# Reading a nanobody interface on an archaeal DUF1269 protein

The starting design is a 125-residue nanobody set against a DUF1269 domain-containing protein from Euryarchaeota. Every structure and outcome here comes from computer prediction, and none has been confirmed by experiment.

Target sequence: MTNHEKIMGPVDYLMIRFPGNKFTGKIAPELIDLEKKGIIRIIDLVMILKDANGKLGIVEAKNLEGEAGAAYRELAKRTDEWFSEGDIEALATSLANNTSAALLLFENVWAIKFKAALLEADAELIDMGRIPPETIAKAEKHLKVKGGA

Starting nanobody: DVQLVESGGGSVQAGGSLRLSCAASGKTNFVNGMGWFRQAPGKEREGVAAGLFFLGRTYYADSVKGRFTVSLDNAENTVYLQMNSLKPEDTALYYCAALRPRGTEFLKPESYAYWGQGTQVTVSS

Numbering runs sequentially along each chain rather than following an antibody scheme. The binder's CDR1 lies along the target strand from L56 to I58, CDR2 covers that strand and reaches target L64 and E65, and CDR3 meets an acidic patch that includes target D44, E60 and E81. Each design alters the current lead, at first the starting nanobody, and is compared with it.

## 1. R57N

In CDR2, binder R57 forms a salt bridge with target E65. What happens when a shorter, neutral asparagine replaces it?

Result: The design ranks higher and becomes the current lead. N57 only grazes target N63 and E65, while binder L55 gains packing against N63. Removing the long side chain may let the loop settle closer.

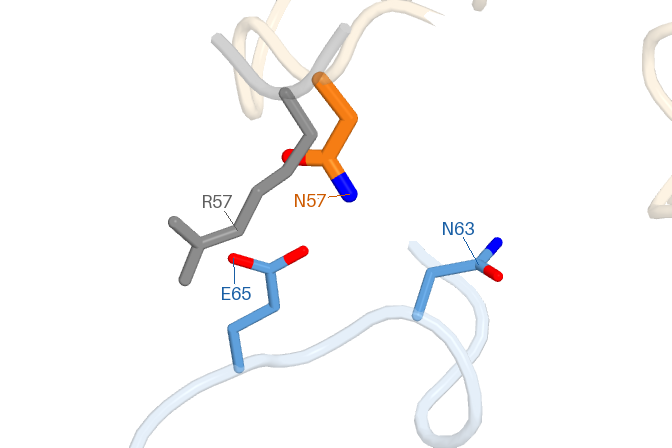
R57N beside target N63 and E65, with the old side chain in gray, the new one in orange and target residues in blue. These views use one predicted model apiece and draw its polar contacts as dashes; the text counts only contacts that most of the models share.

## 2. F54Y

Binder F54, also in CDR2, rests on target L49, K55, L56 and G57. Does adding a hydroxyl to its ring matter?

Result: The change is predicted to be tolerated, ranking about level, and is not kept. Y54 still covers target L49 and G57, so the ring probably supplies what is needed.

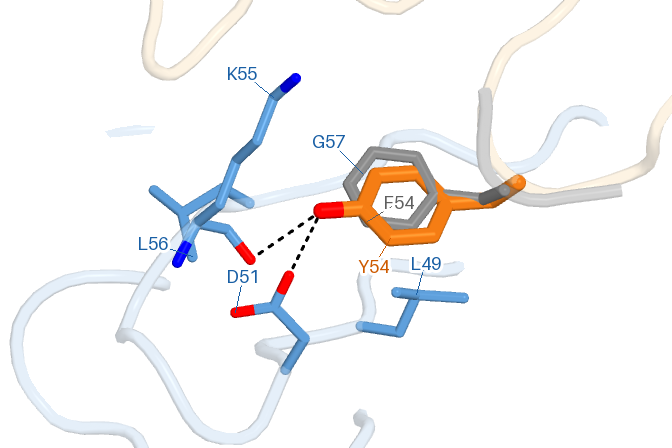
F54Y with target L49, D51 and K55 to G57.

## 3. F54Y and T104K

The same ring change now accompanies one in CDR3, where binder T104 lies against target E60 and K62. How does the pair fare?

Result: It is predicted to be advantageous, and both changes enter the lead. Y54 touches target L49, G57 and V59, binder L52 gains target N63, and K104 packs against target K62 despite their like charges. Since F54Y alone made little difference, the lysine probably matters, perhaps because the wider patch is acidic.

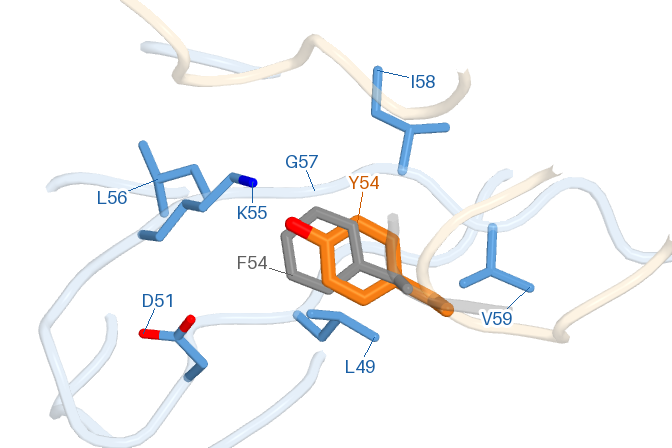
F54Y with target L49, D51 and K55 to V59.

## 4. Y54D and K104W

Binder Y54 covers target L49, G57 and V59, and K104 adjoins target K62. What follows from putting an acid at the first site and a bulky ring at the second?

Result: The design ranks far lower, with no reliable placement on the target. Aspartate may suit the nonpolar patch poorly, or tryptophan may crowd CDR3; their effects cannot be separated.

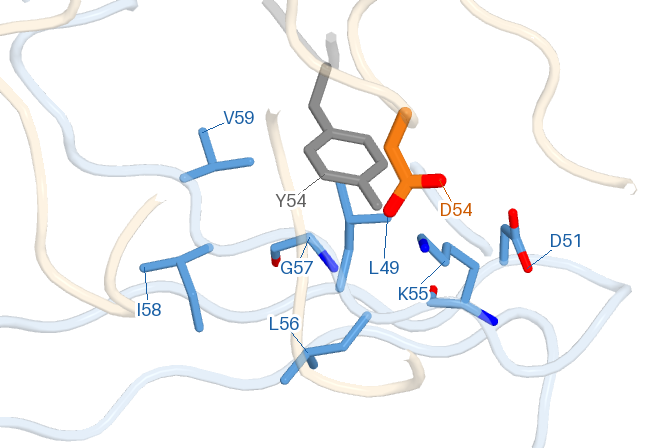
Y54D with target L49, D51 and K55 to V59.

## 5. N32V

In CDR1, binder N32 lies on target G57 and I58 and hydrogen-bonds to the I58 backbone. How does a small nonpolar residue do here?

Result: Valine is predicted to be severely damaging, leaving the complex uncertain. Its side chain cannot form hydrogen bonds, so an anchor to the strand is probably lost.

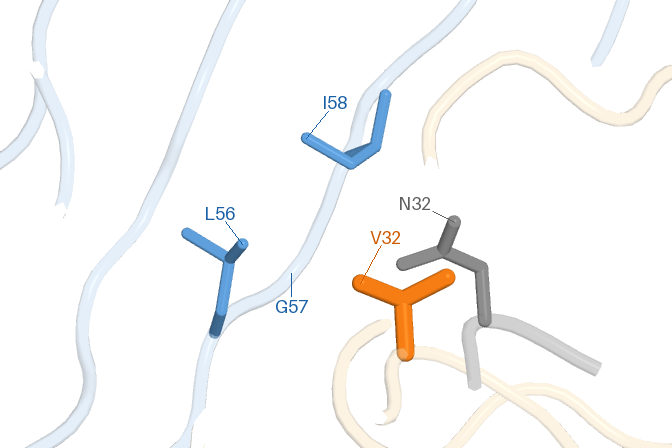
N32V with target L56, G57 and I58.

## 6. E105G

Binder E105, in CDR3, has no consistent contact with the target. What does removing its side chain do?

Result: The design ranks lower and is set aside. G105 makes no lasting contact either, although binder R102 gains target I88 and K104 gains target E81. The contacts do not explain the drop; glycine may loosen the loop.

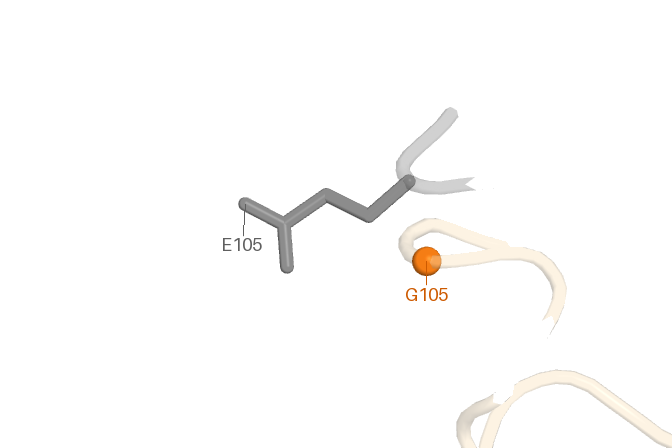
E105G, with no target residue near enough to draw.

## 7. N29I and F30L

Binder N29 and F30 both hydrogen-bond to the backbone of target L56, and F30 packs against target L56 to I58, I88 and E89. What if both become aliphatic?

Result: The pair is predicted to be damaging. I29 touches only target L56, L30 only L56 and E89, and both hydrogen bonds disappear. New polar contacts, including a salt bridge from binder K27 to target E89, apparently fail to compensate. Neither change can be singled out.

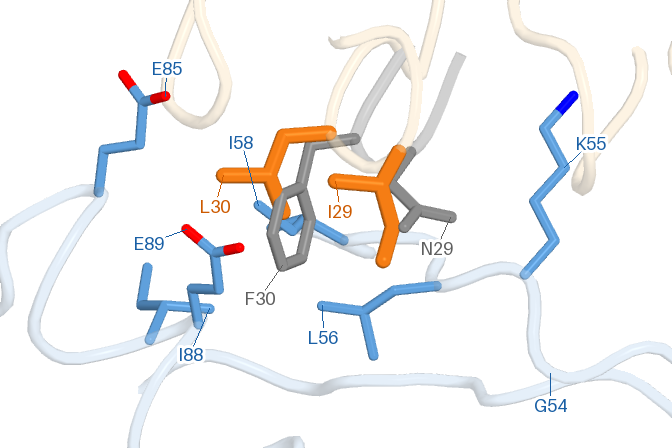
N29I and F30L with target G54 to L56, I58, E85, I88 and E89.

## 8. F106V

In CDR3, binder F106 now only brushes target N63. How does a smaller side chain compare?

Result: Valine ranks higher and is carried forward. V106 has no steady target contact, but binder N57 now hydrogen-bonds to target E65, and binder R100 forms a salt bridge with target E81. Shedding the ring may allow the loops to seat better.

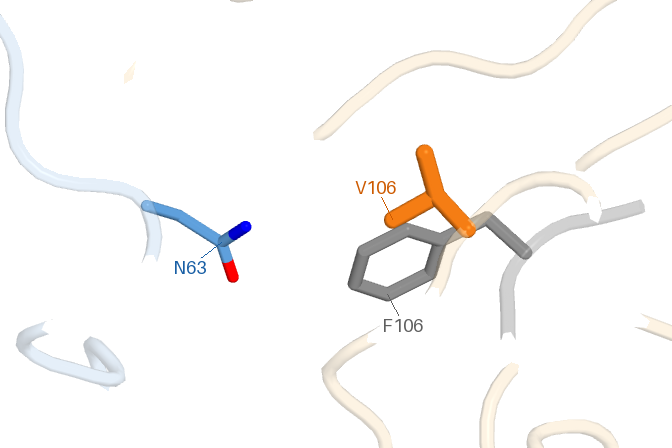
F106V with target N63.

## 9. S111D

Binder S111, late in CDR3, makes no regular contact with the target. Does a negative charge here make a difference?

Result: The change is predicted to be advantageous and joins the lead. D111 also stays clear of the target, and binder Y54 loses its contact with target L49. Nothing in these contacts accounts for the gain.

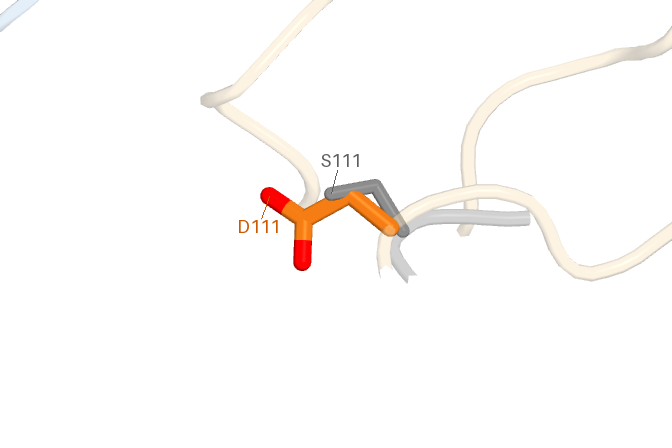
S111D, with no target residue close enough to show.

## 10. R100H

Binder R100, in CDR3, pairs with the charge of target E81. What does histidine do in its place?

Result: This design ranks lower, so arginine stays. H100 makes no stable target contact, probably because it is shorter and mostly uncharged.

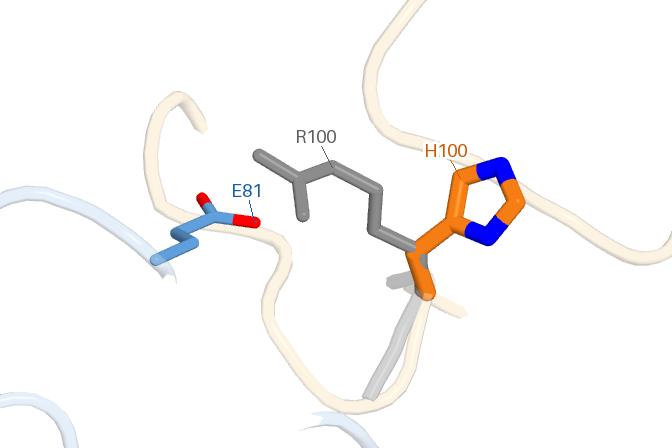
R100H with target E81.

## 11. N32M

Binder N32 still packs against target I58 and hydrogen-bonds to its backbone. How does the longer, flexible methionine fare?

Result: It ranks far lower, and the model cannot position the binder with confidence. Valine and methionine differ in shape but both lack an amide, which points to the hydrogen bond as the likely requirement.

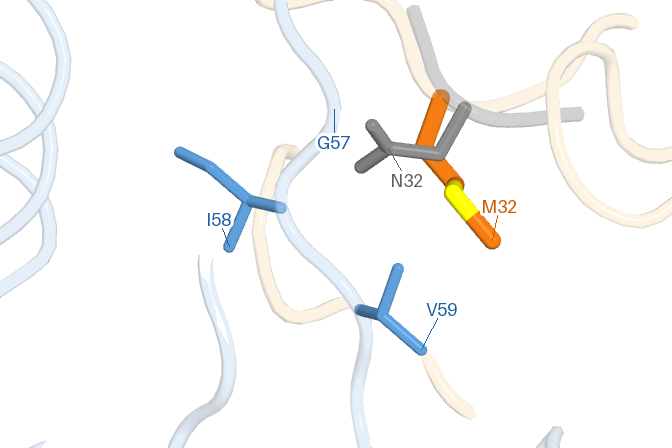
N32M with target G57, I58 and V59.

## 12. L55Y

In CDR2, binder L55 sits against target V59, N63 and L64. What happens with a larger, aromatic residue?

Result: Tyrosine is predicted to be strongly damaging. Y55 keeps target V59 and L64 but loses N63, and binder N29 lets go of target L56. Despite new hydrogen bonds from framework N74 to target K55, the extra bulk seems to shift the binder unfavorably.

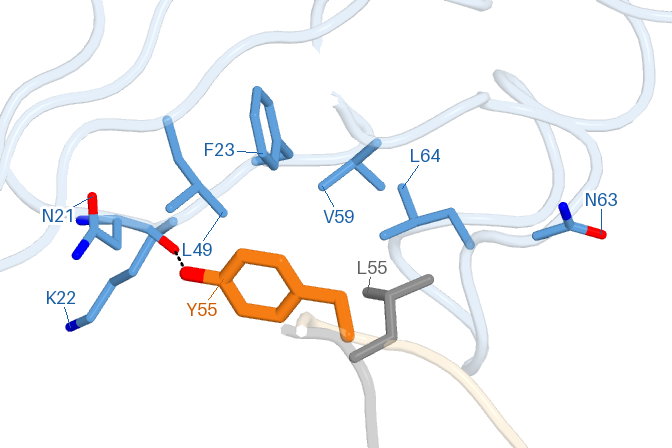
L55Y with target N21 to F23, L49, V59, N63 and L64.

## 13. F30L

Binder F30 spans target L56 to I58 and the helix residues E85, I88 and E89. What does leucine do when it is the only change?

Result: The design ranks lower. L30 loses target G57, I88 and the backbone hydrogen bond to L56, and binder N29 also leaves L56. The broader ring probably fills the space between strand and helix better.

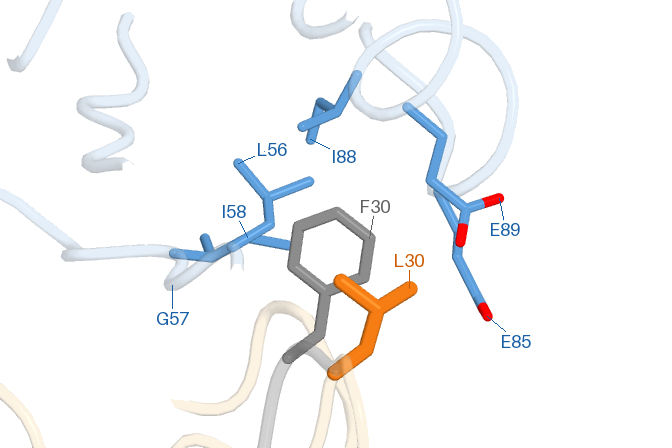
F30L with target L56 to I58, E85, I88 and E89.

## 14. T28V and Y54V

Binder T28, in CDR1, skims target K55, while Y54 lies over target G57. How do valines at both sites compare?

Result: Together they are predicted to be highly damaging. V28 still skims target K55 and V54 touches target L49 and G57, but binder N29 and F30 lose their hydrogen bonds to target L56. Either change could have unsettled CDR1.

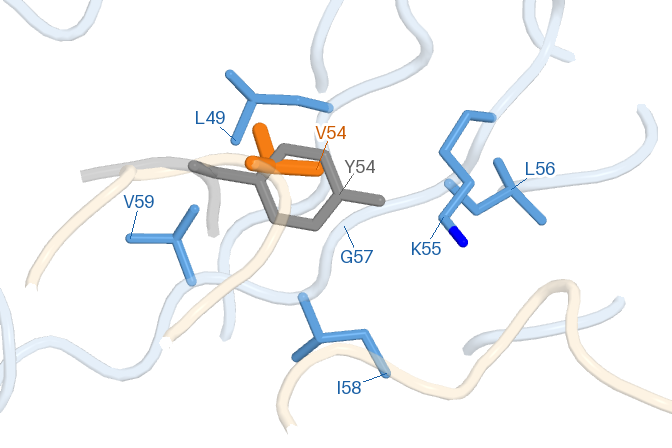
Y54V with target L49 and K55 to V59.

## 15. N57K and R102K

Binder N57 hydrogen-bonds to the target N63 backbone and touches E65. Binder R102 forms salt bridges with target D44 and E60 and a hydrogen bond to the F83 backbone. What does lysine at both positions do?

Result: The design ranks far lower, and no dependable arrangement emerges. Lysine may be unable to reproduce arginine's multiple bonds, or a long basic residue may again suit position 57 poorly.

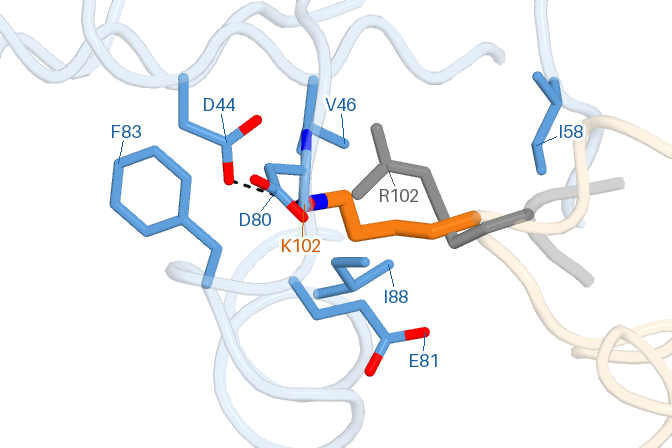
R102K with target D44, V46, I58, D80, E81, F83 and I88.

## What this target wants

The best design overall is design 9, carrying F54Y, R57N, T104K, F106V and S111D. It ranks far higher than the start, and its predicted interface is moderately confident.

Final nanobody: DVQLVESGGGSVQAGGSLRLSCAASGKTNFVNGMGWFRQAPGKEREGVAAGLFYLGNTYYADSVKGRFTVSLDNAENTVYLQMNSLKPEDTALYYCAALRPRGKEVLKPEDYAYWGQGTQVTVSS

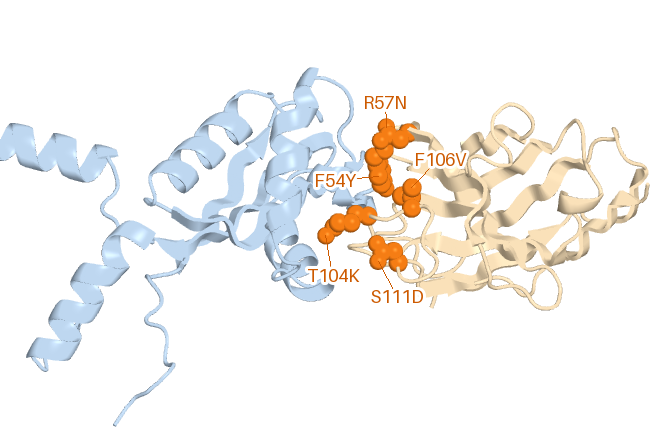
The final complex, with the target in pale blue, the binder in pale orange and side chains that differ from the start as orange spheres.

Along the target's L56 to I58 strand, the predictions favor backbone hydrogen bonding through binder N29, F30 and N32, with the F30 ring also reaching the helix. In CDR2 they favor leucine at 55 and asparagine over arginine at 57. Either ring tested serves at 54, where nonaromatic residues were tried only in pairs.

For the acidic patch, they favor basic CDR3 side chains. In the final model, binder R100 pairs with target E81, R102 with D44 and E60, and K104 with E60 and E81, while binder E105 answers target K62. Valine at 106 and aspartate at 111 appear to help indirectly.

The predictions argue against nonpolar residues at binder position 32, tyrosine at 55, leucine at 30, histidine at 100 and glycine at 105.